The target is an ATP-binding cassette domain-containing protein from Streptococcus dysgalactiae, and the sequence used here may be just one of its domains. The site is an exposed β-strand edge together with the helices and loops around it.

Target sequence: MEILTLSHYQLEVGGNLLLSINQLHLHQGDKVFLIGDNGSGKTSFLQTLIGERRSYQGQLSLHSDVAYLLQLQAAQNQSGGEKVMASLKALFQKNASLLILDEPTNYLDLVAMEALERCLKQYPYPFVLVSHDQQFVSSVVNRCYVIRDGQLEEIDKDHF

Starting design, a 63-residue minibinder: MLTDDEQREEIFRRVKEAAEAHGLDLDDDVDMLIFFKHPDGDRRVTTYYVFRDGELVPVFRVQ

The predicted pose of the binder on its target:
């Protein structure tokens, strides 16, 4: 069953066309890794999925409730990892039919990262994950997309 | 061109402004926010949560 469909999608931020996606289909069972350089449109794209950004043309159809964790970089020095993990556990208990995680591994130690990995492996619904930790990501995702030159391209999850 | 952090800060500012419109003042030290877009009756709403004192606390909702 399809949960997200994009058609002729064009994302504009600050008067600049950042991302064009001719077609994208996500289904039940998709555990997605999203890659892109800083400022490439990853965060703004996720914002359109949650309905907090409307600066796009084309068609976006989402047939799922959605949960999204937003964390500012000026976050925790000492206890940030415990706060993030407690928030993620509470978020998982919402059982959203689409989960969006934007850099959830920042400030997590190895034990907390392993706990998050186990939670994601057992999460029964699709998710979209942005993370700079490639070993963590490869253990939990089954599809991978990269933003290159303003375009979204699916790549082999084992070759990123 | 805006960085990913600038894009996150932009949405944070908009959420703080929306909270103010509902009579709420989110502290300047709030650095984590959860959005949950879900059905409520025959409408879809977004419930916003902040993390406070070890718990995820709902703060307001919009349609």
């Amino acid at each position: 069953m399809e949960i997200l469909t994009l058609s002729h999608y064009q994302l504009e931020v600050g008067g600049n066309l950042l991302l064009s996606i001719n077609q994208l289909h996500l289904h039940q069972g998709d555990k997605v890794f999203l890659i892109g350089d800083n400022g490439s449109g990853k965060t703004s794209f996720l914002q359109t999925l949650i309905g907090e950004r409307r600066s796009y043309q084309g068609q976006l159809s989402l047939h799922s409730d959605v949960a999204y964790l937003l964390q500012l970089q000026a976050a925790q020095n000492q206890s940030g990892g415990e706060k993030v993990m407690a928030s993620l556990k509470a978020l998982f208990q919402k059982n959203a039919s689409l989960l969006i995680l934007d850099e959830p591994t920042n400030y997590l130690d190895l034990v907390a990262m392993e706990a998050l990995e186990r939670c994601l492996k057992q999460y029964p619904y699709p998710f979209v994950l942005v993370s700079h930790d490639q070993q963590f990501v490869s253990s939990v995702v089954n599809r991978c997309y990269v933003i290159r030159d303003g375009q979204l391209e699916e790549i082999d999850k084992d070759h990123f | 061109m805006l960085t990913d952090d600038e894009q996150r800060e932009e949405i944070f500012r908009r959420v703080k402004e929306a909270a103010e419109a509902h009579g709420l003042d989110l502290d300047d030290d709030v650095d984590m926010l959860i959005f949950f877009k879900h059905p409520d009756g025959d409408r879809r709403v977004t419930t916003y949560y902040v993390f406070r004192d070890g718990e995820l606390v709902p703060v307001f909702r919009v349609q």

The binder's first strand pairs with the target's Val66 to Leu72. Its first helix lies along target Thr43, Gln47 and Glu52, while its other strands face the target helix spanning Lys83 to Lys94. All structures and binding outcomes here are computer predictions, not measurements. Mutations are always in the binder, and each trial modifies the running best, initially the starting design.

Trial 1 is D5H, and predicted affinity stands below that of the running best. Asp5, in the binder's helix, rests against target Gln73. Histidine gives up that contact and only grazes target Asn38, so the bulkier, mostly uncharged ring may suit this polar spot less well. Asp5 stays.

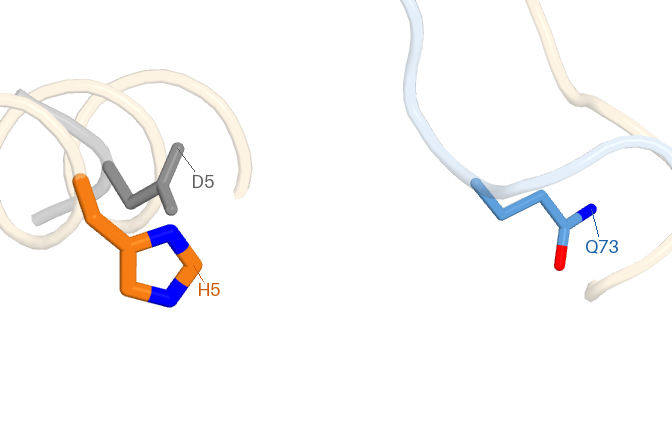
D5H near target Gln73, with the old side chain in gray, the new one in orange and target residues in blue. Each close-up shows one of several predicted models, with close polar atoms joined by dashes; only those that persist from model to model count as bonds in the text.

In trial 2, D31L pushes modelled binding sharply downward. Asp31, in the loop before the binder's first strand, makes a backbone hydrogen bond with target Leu72, touches Ala75 and forms a salt bridge with Lys83. Leucine has only a backbone bond, now to target Gln73. Binder Asp29 takes over the salt bridge, but binder Asp4 loses its hold on target Asn38 and Gly39, suggesting that the whole binder has shifted. The mutation is dropped.

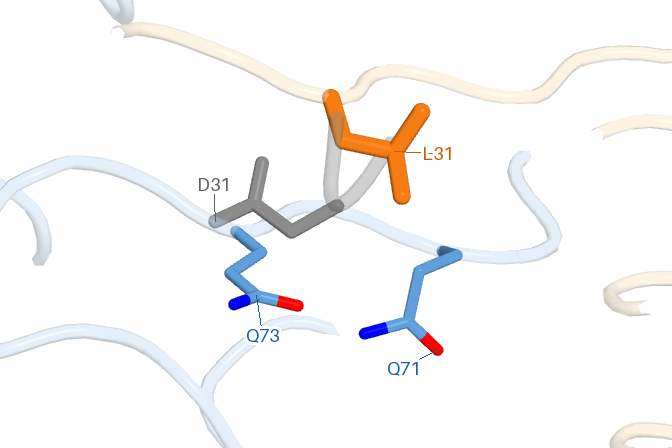
D31L near target Gln71 and Gln73, with the old binder laid onto the new pose.

Trial 3 combines M32Y, I34L and F35V, and with these the binder is expected to bind better. All three sit in the pairing strand. Met32 lay against target Leu69, Lys83 and Val84. Tyr32 keeps Leu69, reaches Gln71, Pro104 and Leu108, and hydrogen-bonds to Gln71 and the Pro104 backbone, as suits a ring with a polar tip. Leu34 adds target Ala67 and Lys94 to isoleucine's contacts with Leu69 and Leu91. Val35 loses target Leu70 but keeps the backbone pairing with Tyr68. The gain belongs to the set, which becomes the running best.

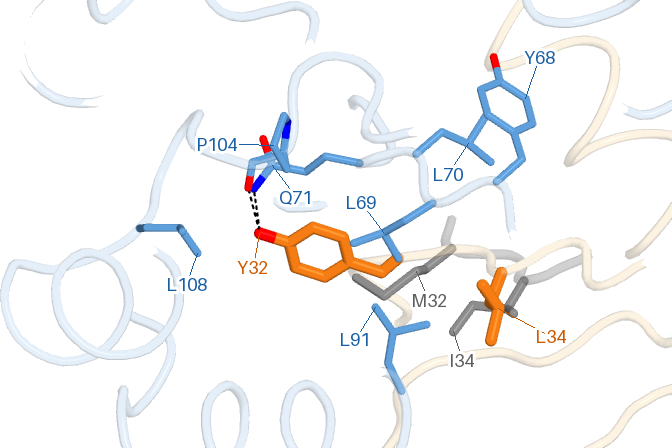
M32Y and I34L among target Tyr68, Leu69, Gln71, Leu91 and Pro104.

Trial 4 brings D5N, R8M and L34F, and computed affinity falls far below that of the running best. No reliable bound arrangement emerges, so the new contacts are unknown. In the binder's helix, Asp5 loses its charge beside target Gln73, and Arg8 can no longer form its salt bridge with target Asp102. In the strand, phenylalanine may crowd the patch around target Leu69 and Leu91. The cause cannot be isolated, and none is kept.

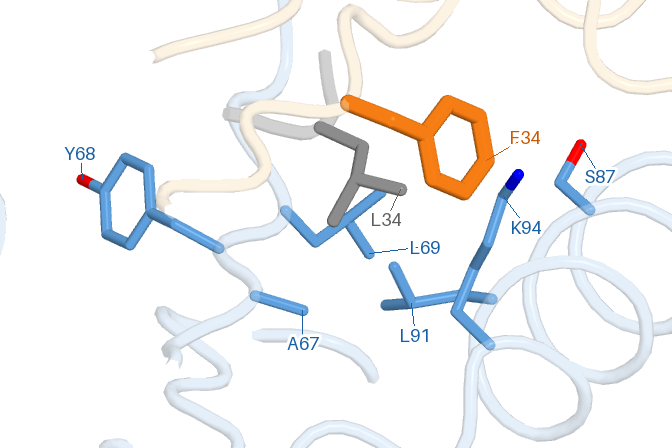
L34F facing target Ala67, Leu69, Leu91 and Lys94.

In trial 5, A21R moves predicted binding essentially nowhere. Neither alanine nor arginine makes lasting contact with the target from this part of the binder's helix, which probably explains the indifference. Ala21 remains.

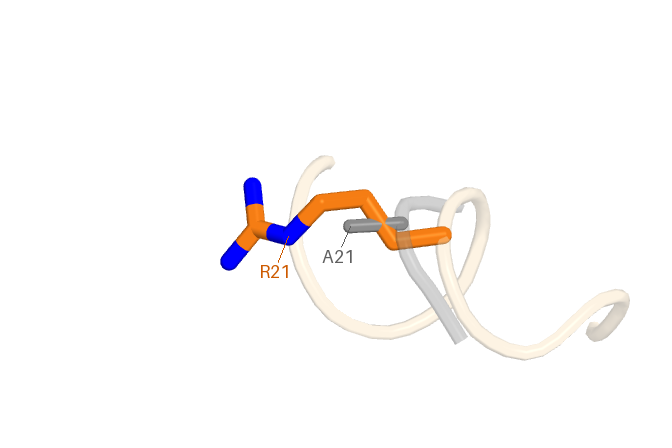
A21R, with no target residue close enough to be drawn.

If Q7V is made, as in trial 6, the model expects better binding. Gln7, in the binder's helix, touches target Thr43 and hydrogen-bonds to Ser44. Valine gives up the Ser44 bonds but keeps Thr43 and a backbone bond to target Gln47, while binder Glu10 regains a salt bridge with target Arg53. A compact nonpolar group may fit against threonine more cheaply than a flexible amide that must shed water. Q7V joins the running best.

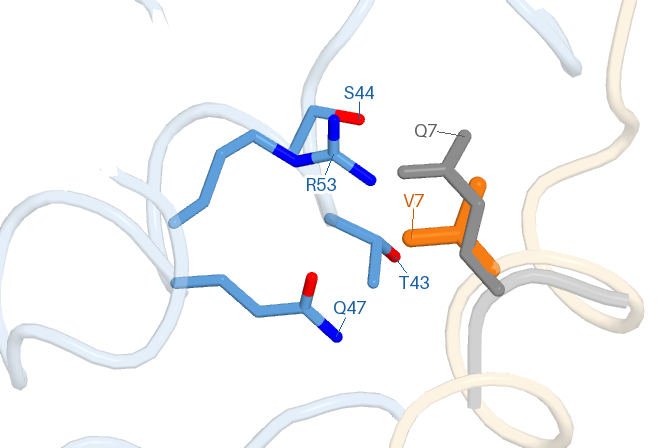
Q7V beside target Thr43, Ser44, Gln47 and Arg53.

Predicted affinity after T3S, trial 7, stands about level with that of the running best. Thr3, just before the binder's helix, leans on target Asn38, which serine hardly reaches. The backbone bond from binder Val7 to target Gln47 also disappears, so neither contact seems to count for much. Thr3 is retained.

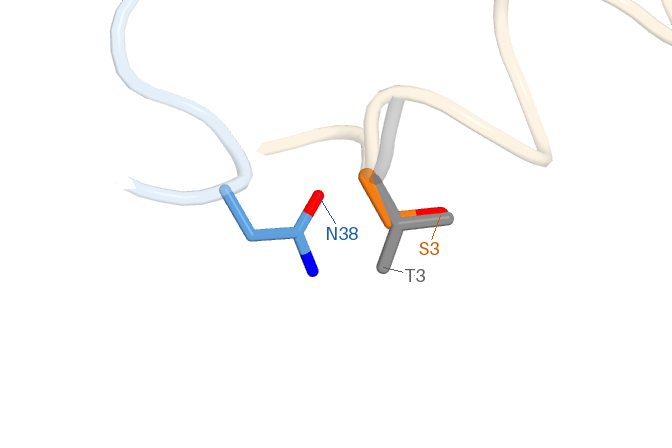
T3S next to target Asn38.

In trial 8, E10V, L34V and F51L together push computed binding downward. Val10 cannot continue the helix's salt bridge with target Arg53. Val34 reaches only target Leu91, losing Ala67, Leu69 and Lys94. In the binder's second strand, Leu51 keeps target Ser87 but loses phenylalanine's contacts with Leu69 and Leu88. Thinner hydrophobic packing is a plausible cause, though the lost charge could also contribute. The set is discarded.

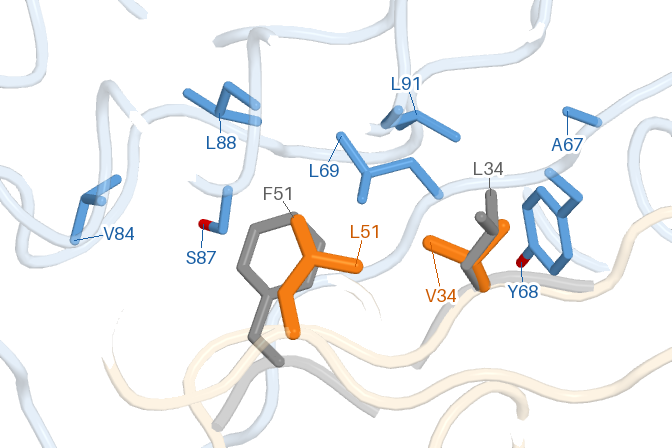
L34V and F51L opposite target Ala67, Leu69, Ser87, Leu88 and Leu91.

With F12Y, trial 9, the binder is predicted to bind about equally well. Both rings reach from the binder's helix to target Leu72, and the added hydroxyl finds no target partner. Phe12 stays.

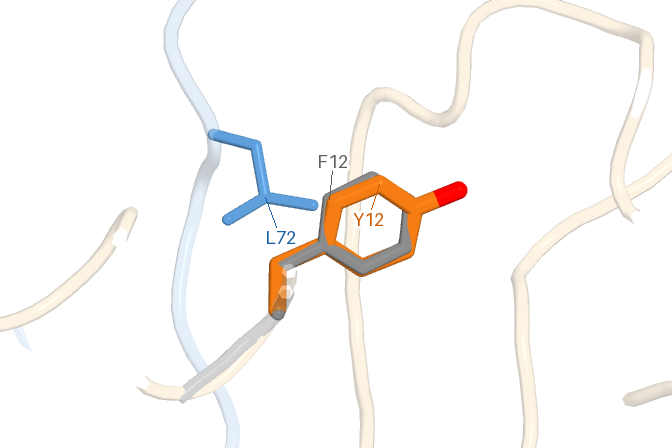
F12Y against target Leu72.

Trial 10 is D5M, and modelled affinity stands below that of the running best. Binder Asp5 only brushes target Gln73 by now, and methionine has no stable contact. Binder Asp31 also slips off target Ala75. These small changes explain little, but with histidine also faring worse, a short acidic residue appears preferable here. Asp5 is kept.

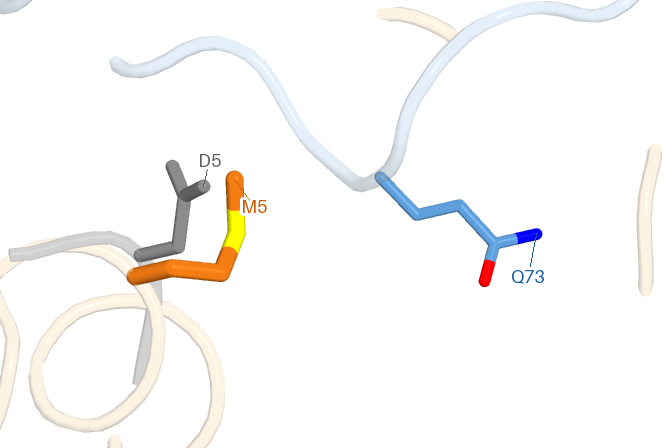
D5M near target Gln73.

In trial 11, R14A drives predicted binding steeply downward. Arg14 extends from the binder's helix to form a salt bridge with target Glu52, which alanine has neither the length nor the charge to replace. Binder Asp31 and Phe51 also lose target Ala75 and Leu88, respectively. The charge pair probably helps anchor the helix, and Arg14 remains.

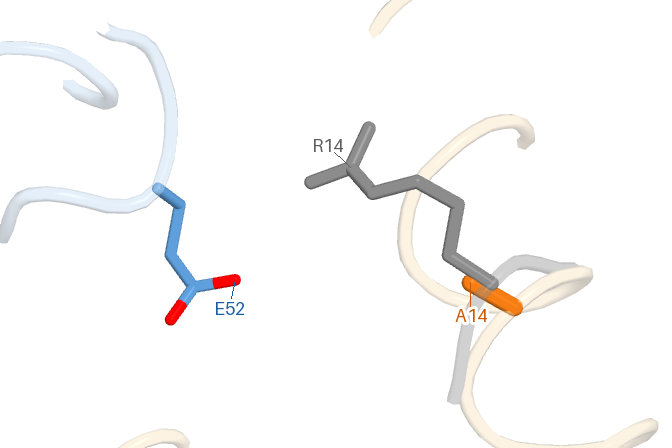
R14A opposite target Glu52.

If D31M is made, in trial 12, binding is expected to be much worse. Methionine keeps the binder loop's backbone bond with target Leu72 but loses Ala75. Next door, binder Tyr32 loses its hydrogen bond to target Gln71 and its packing against Pro104. Asp31 has no salt bridge with target Lys83 in this running best, so that bridge cannot explain both this result and D31L. More likely, larger hydrophobic residues unsettle the entry to the strand. Asp31 stays.

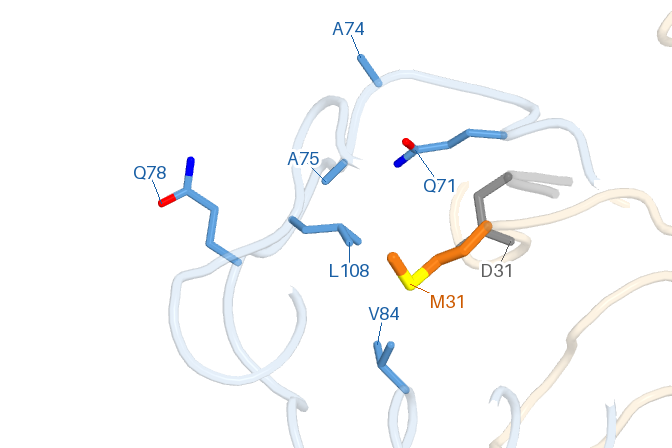
D31M among target Gln71, Ala74, Ala75 and Gln78.

Computed affinity after E9Y, trial 13, is roughly level with that of the running best. Glu9, in the binder's helix, touches target Leu72 and Gln73 and hydrogen-bonds to the Gln73 backbone. Tyrosine loses all of this, while binder Ile11 picks up target Tyr68. The Glu9 contacts are either dispensable or compensated, and the mutation is not adopted.

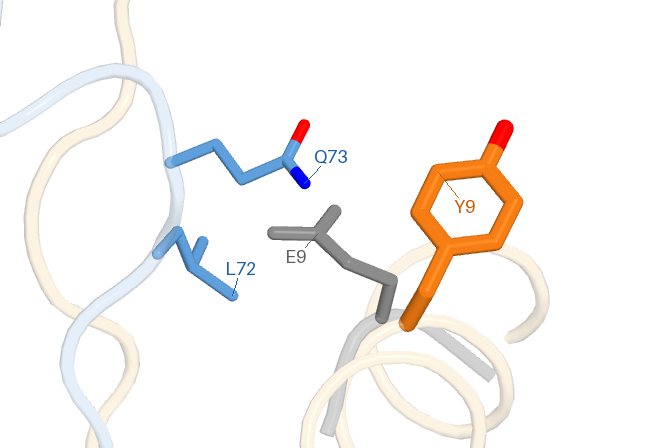
E9Y near target Leu72 and Gln73.

In trial 14, Y32E pushes modelled binding downward. Glutamate still touches target Gln71, and it gains Lys83, Val84 and a hydrogen bond to Ser87. However, it gives up tyrosine's packing against Leu69 and Pro104 and both of its hydrogen bonds, and binder Arg8 packs less against target Asp102 and Glu103. This partly hydrophobic recess seems to prefer the ring to a charge, so Tyr32 is retained.

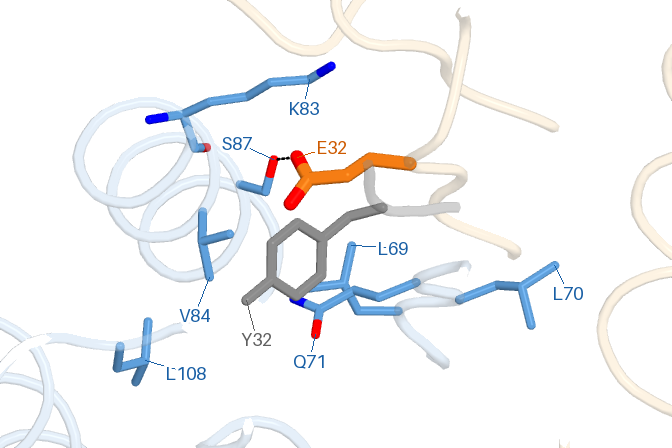
Y32E among target Leu69, Gln71, Lys83, Val84 and Ser87.

Trial 15 makes V7M, L34R and P39M, and the binder is predicted to bind far worse. The modelled complex is too uncertain to read contacts from. Met7 lengthens the side chain beside target Thr43, Arg34 brings a charge to the patch at target Leu69 and Leu91, and Met39 replaces a strand proline that just skimmed target Asp65. Burying arginine could be costly, but it is not tested alone. All three are dropped.

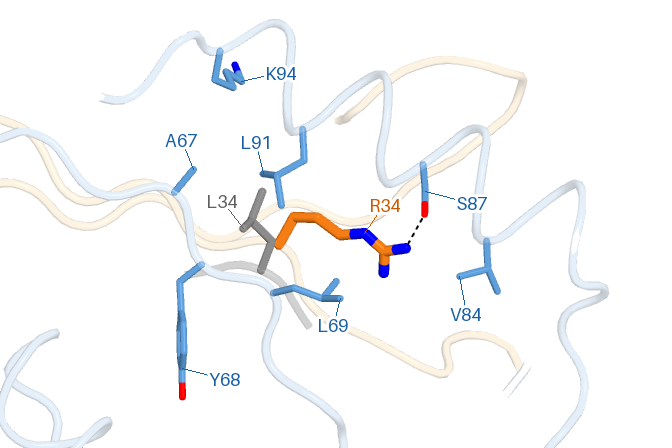
L34R facing target Ala67, Leu69, Leu91 and Lys94.

Expected affinity after L33M, trial 16, stands about level with that of the running best. In the binder's pairing strand, both residues lie against target Leu70 and hydrogen-bond to it through the backbone. Similar size and hydrophobicity probably make them interchangeable. Leu33 stays.

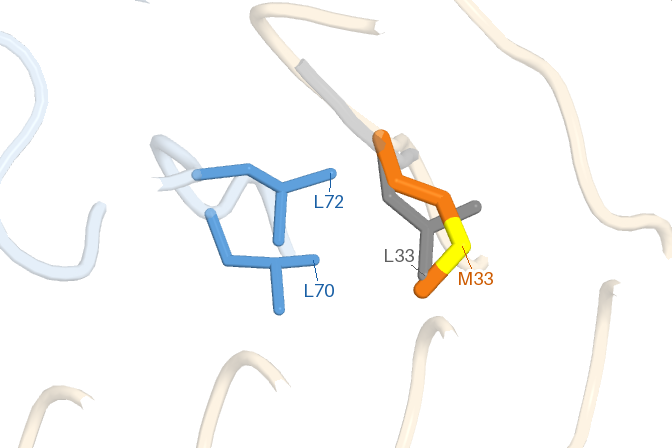
L33M beside target Leu70 and Leu72.

In trial 17, I11L pushes predicted binding upward. In the running best, Ile11 of the binder's helix touches only target Glu52. Leucine also reaches Gln47, Tyr68 and Leu70, and binder Arg8 gains a hydrogen bond to the target's Gln71 backbone. Branching one carbon farther out probably lets leucine fill this space better, and it also suits a helix well. I11L is carried forward.

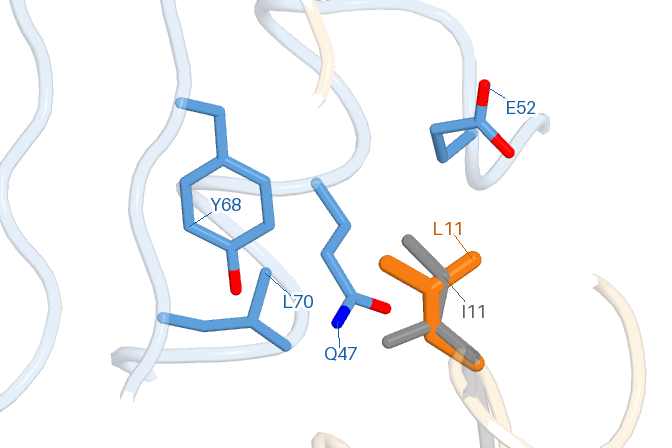
I11L among target Gln47, Glu52, Tyr68 and Leu70.

With M1I, trial 18, the binder should bind about equally well, according to the model. Met1 skims target Asn16, Leu18 and Gly39, whereas isoleucine settles against Asn16 and Gly39. The chain end may be too mobile for this to matter, and Met1 is kept.

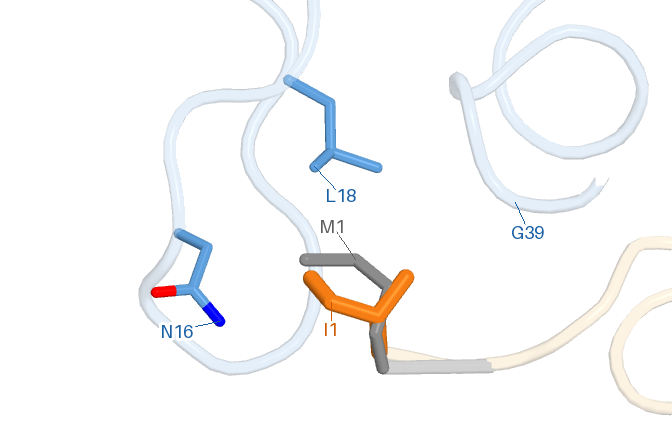
M1I near target Asn16, Leu18 and Gly39.

Trial 19 is F12V, and predicted affinity stands below that of the running best. Valine keeps target Leu72 and even adds Leu70, but binder Arg8 and Glu9 lose their hydrogen bonds to the target backbone at Gln71 and Gln73, respectively. Since tyrosine was tolerated, a large ring may be what seats this part of the helix. Phe12 remains.

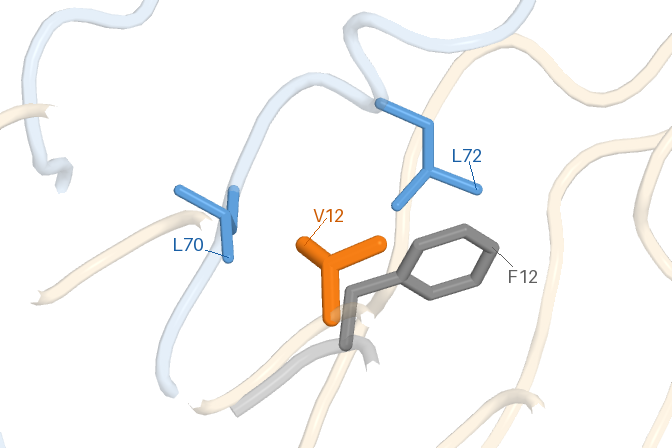
F12V beside target Leu70 and Leu72.

The best design overall comes from trial 17 and carries Q7V, I11L, M32Y, I34L and F35V. It is predicted to bind far better than the starting design, with a confidently modelled interface.

Final design: MLTDDEVREELFRRVKEAAEAHGLDLDDDVDYLLVFKHPDGDRRVTTYYVFRDGELVPVFRVQ

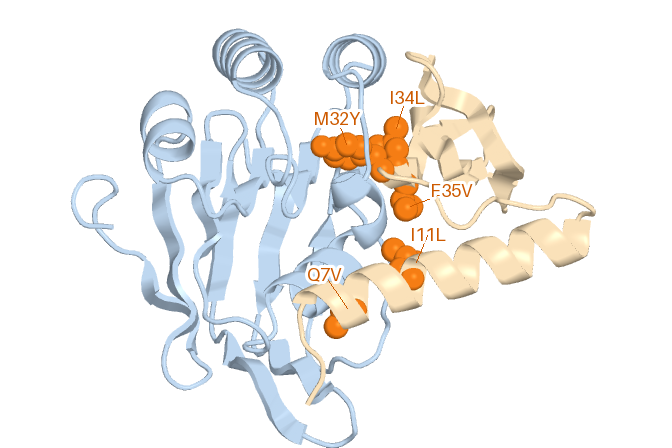
The final complex, with the target in pale blue, the binder in pale orange and the side chains that differ from the start as orange spheres.

The predictions favor a binder whose residues 31 to 37 pair backbone to backbone with the target's Val66 to Leu72. Along that stretch they favor aspartate at 31, tyrosine at 32 to reach target Gln71 and Pro104, and leucine or methionine at 33. Leu34 and Phe51 cover the hydrophobic patch around target Leu69, with Val35 against target Tyr68, though these three were only varied in combinations.

On the binder's helix, the predictions favor aspartate at 5, compact valine at 7 against target Thr43, leucine at 11 against target Tyr68 and Leu70, and an aromatic ring at 12 over target Leu72. Arg14 should keep its pairing with target Glu52, and Arg8 with target Asp102 looks worth preserving on less direct evidence. Binder positions 1, 3, 9 and 21 tolerate the substitutions tried. The changes to avoid are larger hydrophobic residues at 31, histidine or methionine at 5, glutamate at 32, a small side chain at 12 or 14 and, more tentatively, anything smaller, bulkier or charged in place of Leu34.